User: How does this nanobody sit on its target, a bacterial ABM domain-containing protein?

Target: MISLIVRLDVVPERREEFLAAITSNAASTFGDEPGCLRFDVCQSQTDPHHFVFYEIYRDEAALEAHRAAPHFAQWREAVARTVVPGSQVNTVTDLVLAHREGDKGGVTA

Starting nanobody: QVQLQESGGGLVQAGGSLRLSCAVSGSTSSIYFMDWYRQAPGKQRELVASLFSRGVPYYADSVKGRFTITRDNAKNTVYLQMNSLKPEDTAVYYCHAVDLGRGDNERVEDYWGQGTQVTVSS

Structure prediction before any mutation:
């Protein structure tokens, strides 16, 4: 499994447009892509224009399928308007271990 | 660094065709997306078409079925074939490339051409 960590800064006057776009992209990614296992959108507690996404994909092919999706292209169009140029940093990692709330009950991974 | 140079813009009557070219130079092996954007006066820049190396091309609904994005790897050139042109297609067209980076703390880099004017007269 692959984890993707995205960090970026939002143009302040475009924050509402950004939130609508990432909400739509995250929902389509998780709902329409069988290879997307997690998509979290986080906002910094100290800078309301700094965001972090935490995403999990089954493998490299799933991440490639995500980047080829029509909803990802729509997301990239929104990024060109709403994200501070040069602020986005991607970190791709191998997922070594993950826990879920259901794992405390001994049933679900 | 990556440099992008558009060509092939001009004046055309409605219903006509144009082919835009984007010559790509520099360190191109890490480019993940090749796109065409357009911007009409007083409007936001919009994504028109996108080419991903392993996927089906993306098209905006307003151009689907009329525009085709292709790549010639031998010439290191990306094309936008524009058919059945309408006055609302009048804009500056920009070539765009994205390097998504790989590995730890890699910055996403994007590159823009200077643009080529397309004018569709009624």
């Amino acid at each position: 499994m692959i984890s993707l960590i995205v960090r970026l800064d939002v143009v302040p006057e475009r924050r509402e447009e950004f939130l609508a776009a990432i909400t739509s992209n995250a929902a389509s990614t998780f709902g329409d892509e069988p290879g997307c296992l997690r998509f979290d959108v986080c906002q910094s507690q100290t800078d309301p224009h700094h965001f972090v996404f935490y995403e999990i994909y089954r493998d490299e092919a799933a991440l490639e399928a995500h980047r080829a999706a029509p909803h990802f292209a729509q997301w990239r169009e929104a990024v060109a308007r709403t994200v501070v140029p040069g602020s986005q940093v991607n970190t791709v990692t191998d997922l070594v271990l993950a826990h879920r709330e259901g794992d405390k009950g001994g049933v679900t991974a | 660094q990556v440099q992008l140079q558009e060509s092939g813009g001009g004046l055309v009557q409605a219903g006509g065709s144009l082919r835009l070219s984007c010559a790509v130079s520099g360190s191109t092996s890490s480019i993940y997306f090749m796109d065409w954007y357009r911007q009409a006066p007083g409007k936001q820049r919009e994504l028109v078409a996108s080419l991903f190396s392993r996927g089906v091309p993306y098209y905006a609904d307003s151009v689907k079925g009329r525009f085709t994005i292709t790549r010639d790897n031998a010439k290191n050139t990306v094309y936008l074939q524009m058919n059945s042109l309408k006055p609302e297609d009048t804009a500056v067209y920009y070539c765009h490339a994205v390097d998504l980076g790989r590995g730890d703390n890699e910055r996403v880099e994007d590159y823009w051409g200077q643009g080529t004017q397309v004018t569709v007269s009624s």

Advisor: All the complexes here are models, so the structures and binding outcomes are predictions, not measurements. Numbering is sequential along each chain and follows no antibody scheme.

The binder covers a helical surface and a neighboring strand. On the helices, its Phe33 in CDR1, Leu47 in the framework, and Phe52 and Tyr58 in CDR2 pack against the target between Glu64 and Glu77. Binder Asp35 and Arg102 form salt bridges with target Arg76 and Glu60, respectively. CDR3 also runs along target Gln88 to Thr91, held largely by backbone hydrogen bonds.

Each step mutates the parent, meaning the best design so far.

User: What does Tyr58Ile do?

Advisor: Computed binding goes down sharply. In the parent, this CDR2 tyrosine rests on target Pro70 and Ala73, while the mutant has no reliable docked position. A flat ring covers such small nonpolar side chains well, and the shorter, branched isoleucine probably cannot replace it.

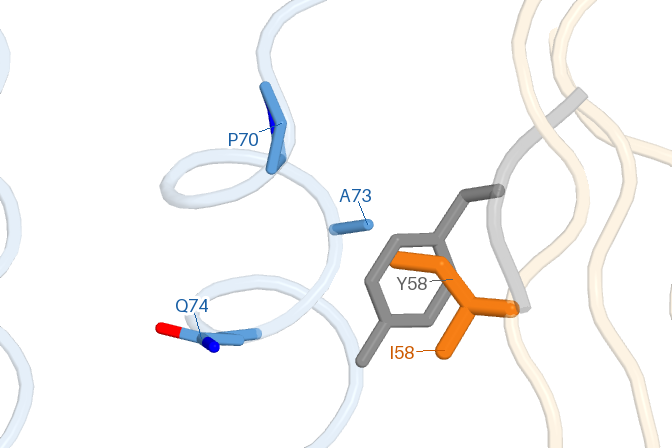
Tyr58Ile near target Pro70, Ala73 and Gln74, with the old side chain gray, the new one orange and target residues blue. Dashes in these pictures mark polar contacts in a single prediction; the discussion ignores those that don't recur across predictions.

User: And Asp104Ser+Asn105Thr, in CDR3?

Advisor: The pair scores far below the parent. Asp104 only grazes target Thr91, but Asn105 hydrogen-bonds to it through both backbone and side chain. The mutant's placement is uncertain. Losing the asparagine amide is a plausible cause, though the two mutations cannot be separated.

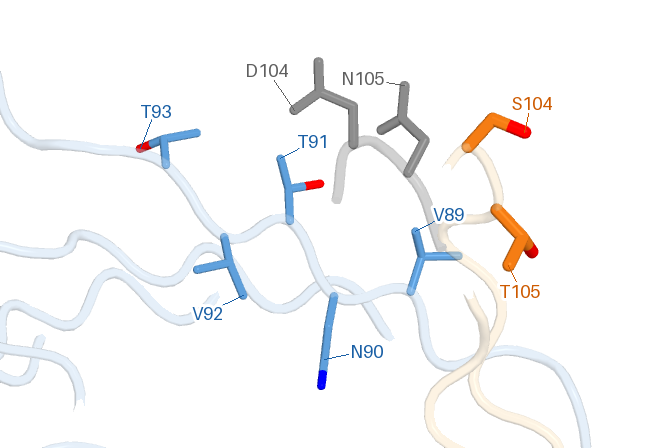
Asp104Ser+Asn105Thr overlaid on the parent's pose, beside target Val89 to Thr93.

User: What about Tyr58Pro?

Advisor: It is a much poorer predicted binder. The ring over target Pro70 and Ala73 is gone again, and no convincing complex emerges. Proline also restricts the backbone, but isoleucine fares badly too, so the lost aromatic surface is the simpler explanation.

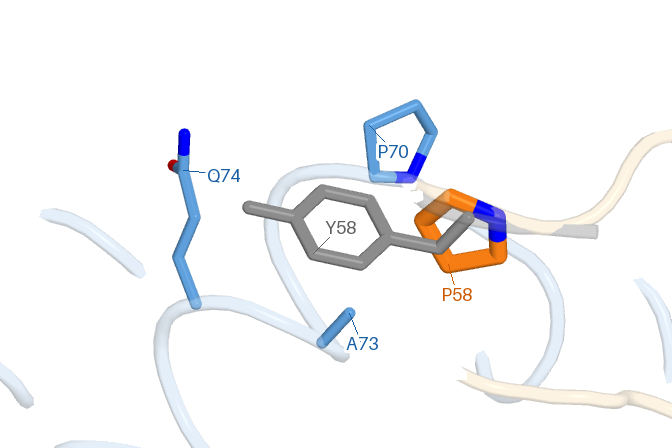
Tyr58Pro overlaid on the parent's pose, near target Pro70, Ala73 and Gln74.

User: How does Gly103Lys+Arg107Ile fare?

Advisor: It is expected to reduce affinity greatly. In the parent's CDR3, Gly103 brushes target Asn90 to Val92, and Arg107 hydrogen-bonds to the backbone of target Gly86. Isoleucine's side chain cannot make that bond, and lysine allows fewer backbone shapes than glycine. Either might explain why the mutant finds no clear position.

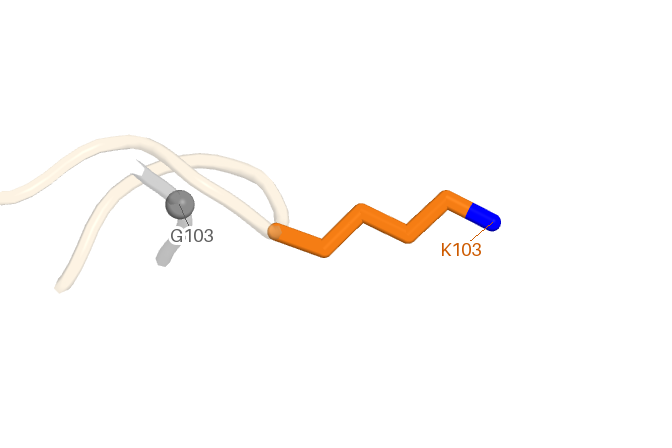
Gly103Lys overlaid on the parent's pose, with no target residue near enough to draw.

User: What happens with Asp35Ser, in CDR1?

Advisor: Computed binding goes up, and this becomes the parent. The salt bridge to target Arg76 disappears, and serine makes no lasting target contact. Binder Ser50 also loses its hydrogen bond to Arg76, and binder Tyr32 stops packing on target Arg67. In exchange, binder Phe33 packs on target Ala73, and binder Ser53 touches and hydrogen-bonds to target Glu64.

The gain therefore seems indirect. Burying a charge costs it its water, which a salt bridge does not always repay, and a small neutral residue may let the surrounding loops settle better.

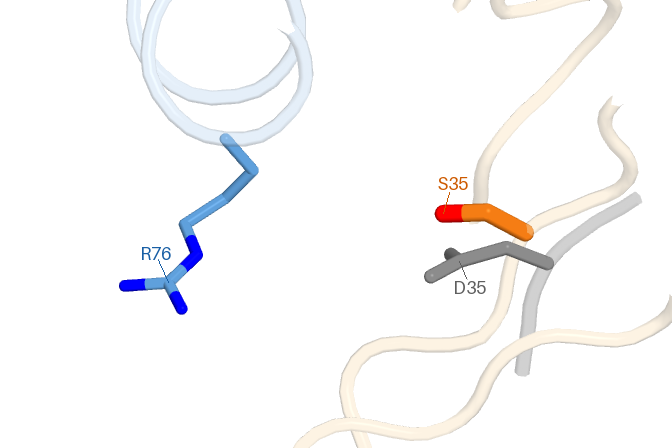
Asp35Ser beside target Arg76.

User: With Ser35 in place, what does Glu106Tyr do?

Advisor: It is expected to hurt badly. Glu106 in CDR3 pairs backbone to backbone with target Asn90, and the mutant cannot be placed with confidence. Tyrosine could make the same bond, so the contacts do not explain the drop.

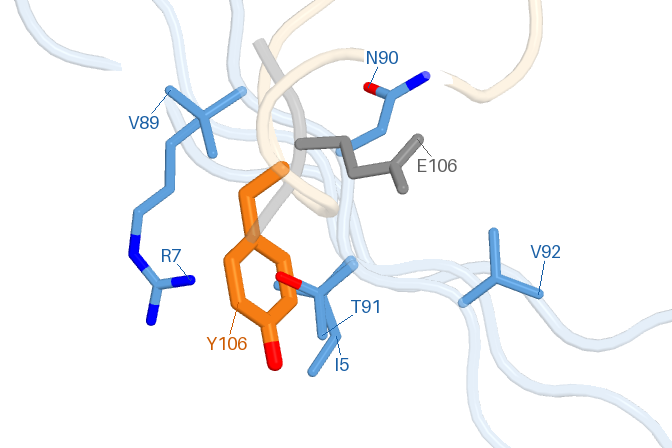
Glu106Tyr overlaid on the parent's pose, near target Ile5, Arg7 and Val89 to Val92.

User: And Gly103Tyr+Asn105Asp?

Advisor: Computed binding goes down steeply. In this parent, the backbone of Gly103 bonds to that of target Val92, and the backbone of Asn105 bonds to target Asn90 and Thr91. The mutant has no dependable pose. A bulky ring or an added charge could upset this strand pairing, but neither is isolated here.

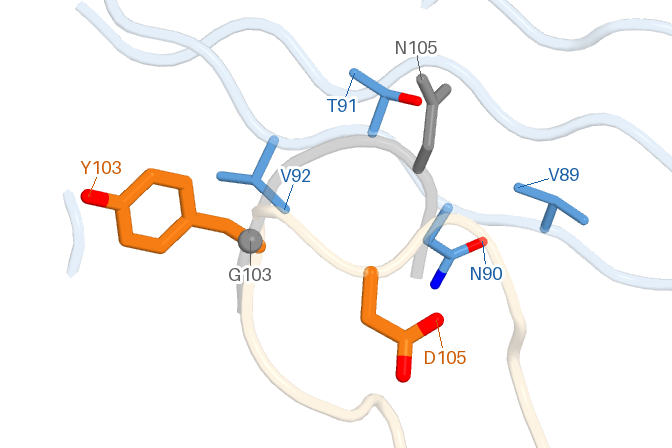
Gly103Tyr+Asn105Asp overlaid on the parent's pose, along target Val89 to Val92.

User: What about Ser53Asn+Asp110Gln?

Advisor: Together they make a far poorer predicted binder. Ser53 in CDR2 hydrogen-bonds to target Glu64, and Asp110 in CDR3 forms a salt bridge with target Arg76 in this parent. Asparagine changes the reach of the first, and glutamine removes the charge of the second. With the docking now uncertain, either could be responsible.

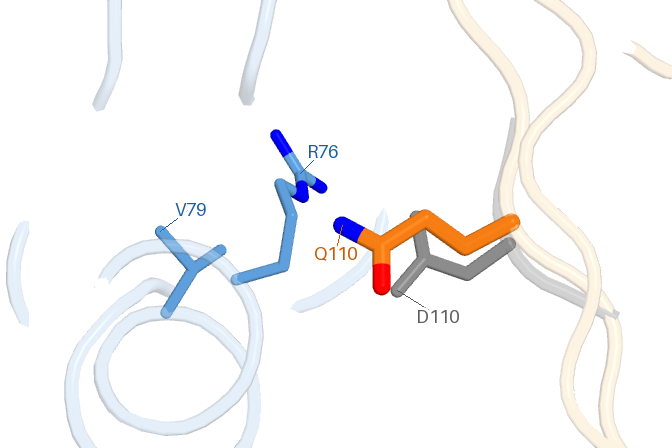
Asp110Gln overlaid on the parent's pose, near target Arg76 and Val79.

User: How does Gly103Lys+Arg107Phe compare?

Advisor: It scores well below the parent, a large drop with no trustworthy complex. Arg107 only skims target Gly86, Gln88 and Val89 here, whereas Gly103 has its backbone bond to Val92. That casts suspicion on replacing the glycine, without clearing the phenylalanine.

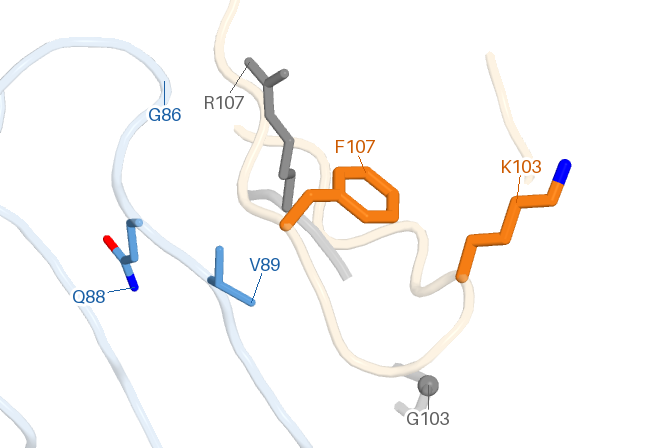
Gly103Lys+Arg107Phe overlaid on the parent's pose, with target Gly86, Gln88 and Val89.

User: What does Gly101Ser do?

Advisor: It is expected to reduce affinity, though less drastically. This CDR3 glycine lightly touches target Arg67, and serine makes no persistent contact. Binder Val98 gains packing on target Arg76, but binder Ser53 loses its hold on Glu64, and the backbone of binder Leu100 loses a hydrogen bond to Asn90. Even a small side chain here appears to shift the loop and its neighbors.

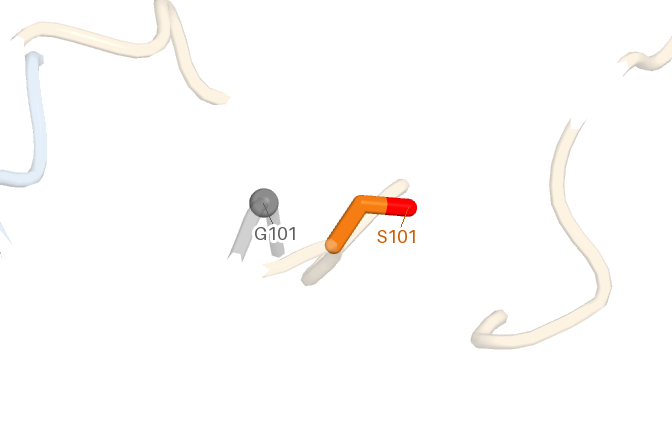
Gly101Ser, with no target residue within drawing range.

User: And Gly103Tyr+Asn105Gln?

Advisor: Computed binding again goes down a long way. The parent's backbone bonds from these positions to target Asn90, Thr91 and Val92 give way to an unresolved pose. Glutamine keeps the neutral amide, so added charge cannot be the whole story of the earlier Asn105Asp pair. Both pairs share Tyr103, though both also give up Asn105.

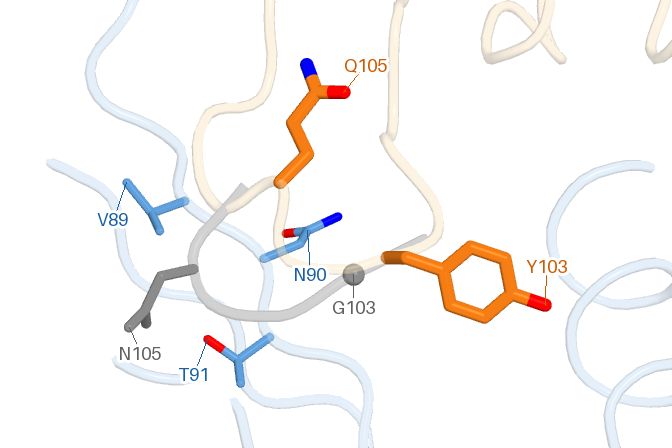
Gly103Tyr+Asn105Gln overlaid on the parent's pose, beside target Val89, Asn90 and Thr91.

User: What happens with Ser53Arg?

Advisor: Computed binding stays about level, so the parent keeps serine. Arginine still packs on target Glu64 and trades the hydrogen bond for a salt bridge. The charge attraction may be offset by the cost of ordering a long, flexible side chain and shedding its water.

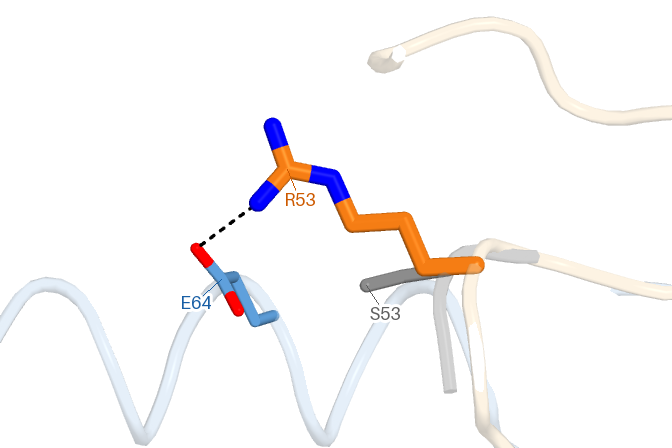
Ser53Arg beside target Glu64.

User: And Phe52Asn, next door?

Advisor: That is expected to hurt severely. Phe52 lies against target Glu64, Arg67 and Ala68, and with asparagine the binder has no well-defined position. Glutamate and arginine have hydrocarbon stems that a ring can pack on, and a small polar amide probably covers too little of them.

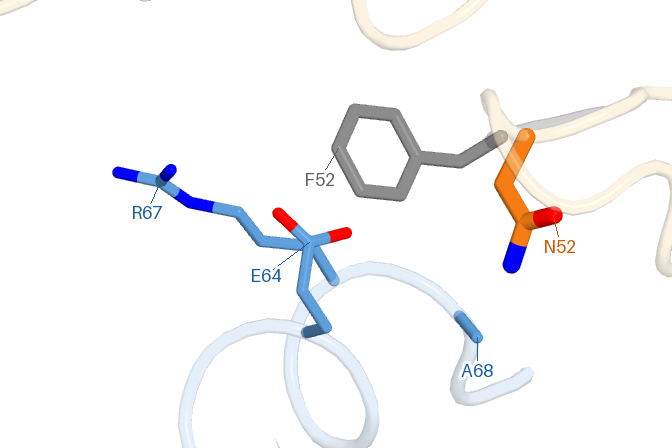
Phe52Asn near target Glu64, Arg67 and Ala68.

User: What about Asp110Ile?

Advisor: It scores far below the parent. Isoleucine cannot keep the salt bridge to target Arg76, and the docking becomes unreliable. Both replacements so far remove the negative charge, which may matter for meeting Arg76 or for supporting CDR3 itself.

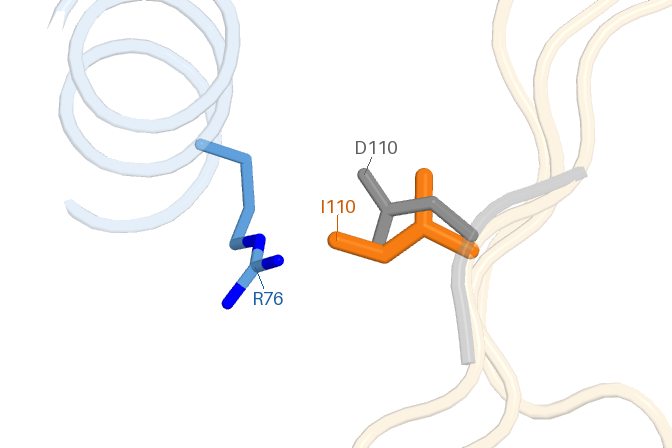
Asp110Ile overlaid on the parent's pose, near target Arg76.

User: What does Gly103Leu do alone?

Advisor: It is a much poorer predicted binder. The parent's backbone bond to target Val92 is replaced by no credible arrangement at all. Here the glycine's replacement is enough by itself, and every design with lysine or tyrosine at this position also drops heavily. Such different side chains suggest that the loop needs glycine's backbone freedom.

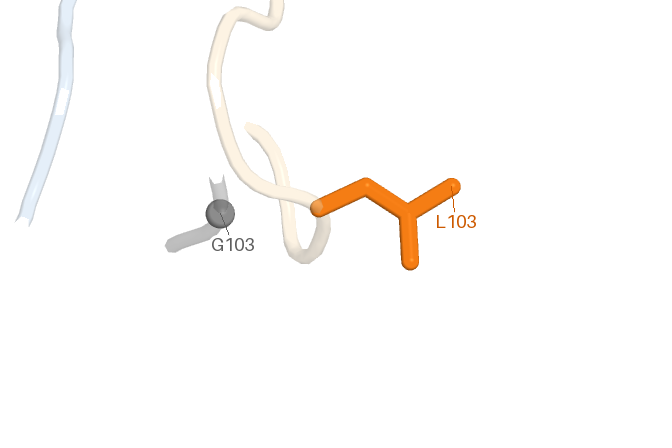
Gly103Leu, with no target residue close enough to show.

User: How about Val98Gln+Val108Asn, both in CDR3?

Advisor: The pair is expected to reduce affinity substantially. Val98 hardly meets target Arg76, but Val108 pairs with the backbone of target Gln88 and packs on Gln88 and Asn90. The mutant's pose is doubtful. Valine favors an extended strand more than asparagine does, which may matter at 108, although Gln98 could contribute too.

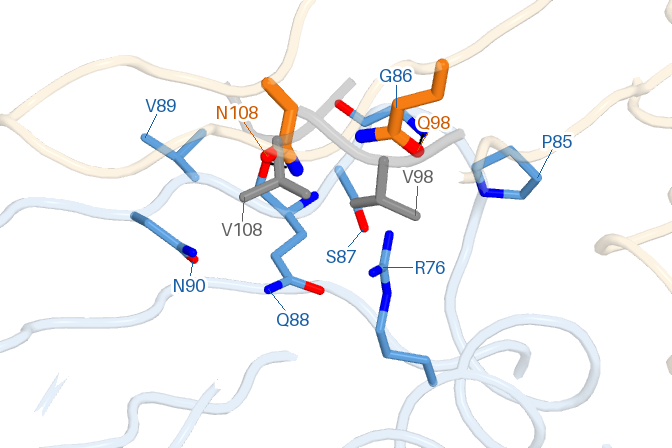
Val98Gln+Val108Asn with target Arg76 and Pro85 to Asn90.

User: And Asp104Trp+Glu106Tyr?

Advisor: It is expected to enhance affinity, and it becomes the parent. Asp104 only brushes target Asn90 and Thr91, whereas tryptophan packs on Thr91 and Thr93. Tyr106 keeps the backbone pairing with Asn90. Binder Asn105 gains packing on target Val89, while binder Leu100 loses its backbone bond to Asn90.

Glu106Tyr alone scores far below the same parent, so adding Trp104 is what turns the result around, plausibly by laying a broad ring over the threonines. Without Trp104 on its own, it is unclear whether Tyr106 helps or is merely tolerated.

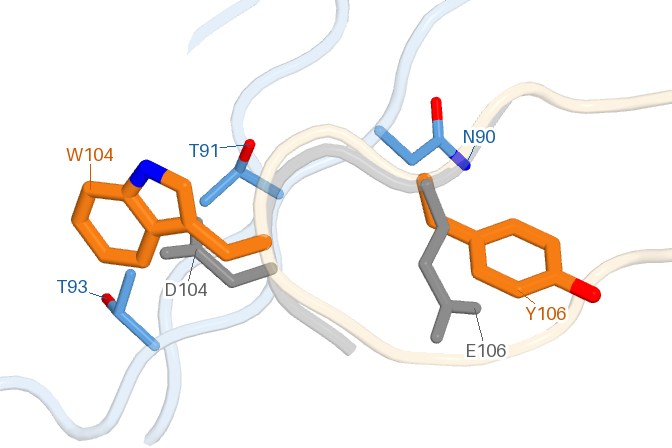
Asp104Trp+Glu106Tyr beside target Asn90, Thr91 and Thr93.

User: On that parent, what does Asp110Asn do?

Advisor: Computed binding goes down sharply, and the mutant has no secure pose. Asp110 now only grazes target Gly86, so a lost salt bridge to Arg76 cannot account for this. Asparagine is nearly the same shape but neutral, like the other replacements here. The charge may steady CDR3 or attract the target from a distance, but the contacts leave that open.

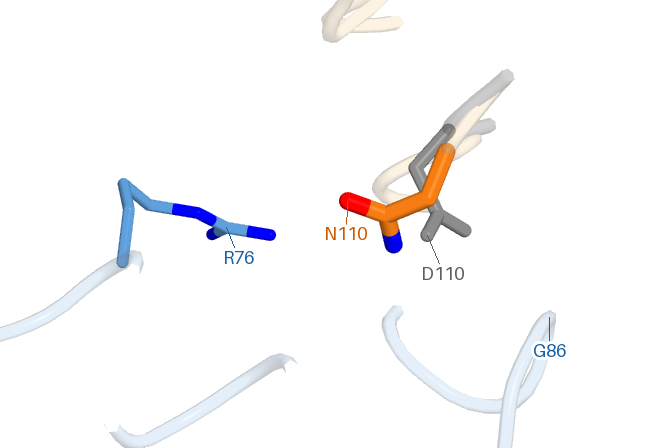
Asp110Asn overlaid on the parent's pose, near target Arg76 and Gly86.

User: Which design comes out best, and what does this target want?

Advisor: The best carries Asp35Ser+Asp104Trp+Glu106Tyr. It is a far better predicted binder than the start, and its interface is modeled with confidence.

Final nanobody: QVQLQESGGGLVQAGGSLRLSCAVSGSTSSIYFMSWYRQAPGKQRELVASLFSRGVPYYADSVKGRFTITRDNAKNTVYLQMNSLKPEDTAVYYCHAVDLGRGWNYRVEDYWGQGTQVTVSS

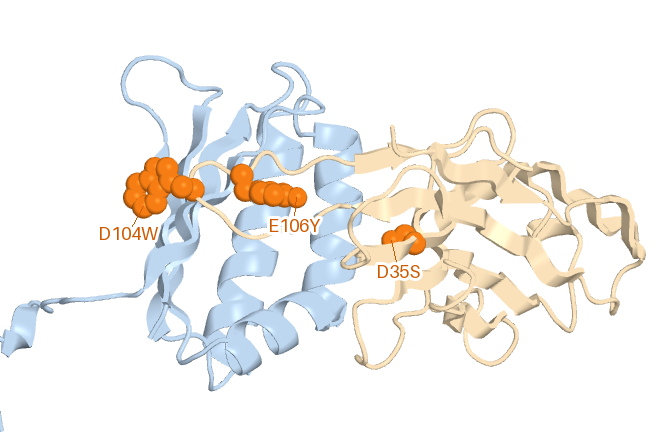
The whole final complex, with the target pale blue, the binder pale orange and the side chains that differ from the start as orange spheres.

On the helices, the predictions favor aromatic cover: binder Phe52 over target Glu64, Arg67 and Ala68, and binder Tyr58 over Pro70, Ala73 and Gln74. Binder Phe33, Tyr37, Leu47 and Leu100 add packing, and Arg102 pairs with target Glu60, though none of these is varied. Small, neutral serine is preferred to aspartate at binder position 35, while serine and arginine serve about equally at 53, opposite target Glu64.

Along the strand, they favor a CDR3 that pairs its backbone with target Gln88 to Val92 through Gly103, Asn105, Tyr106 and Val108. A large ring at 104, alongside Tyr106, covers target Thr91 and Thr93. Binder Asn105, Arg107 and Val108 are sensible to keep, though they are only ever changed in pairs.

The predictions argue against removing the rings at binder positions 52 and 58, adding side chains at Gly101 or Gly103, neutralizing Asp110, and introducing Tyr106 without Trp104.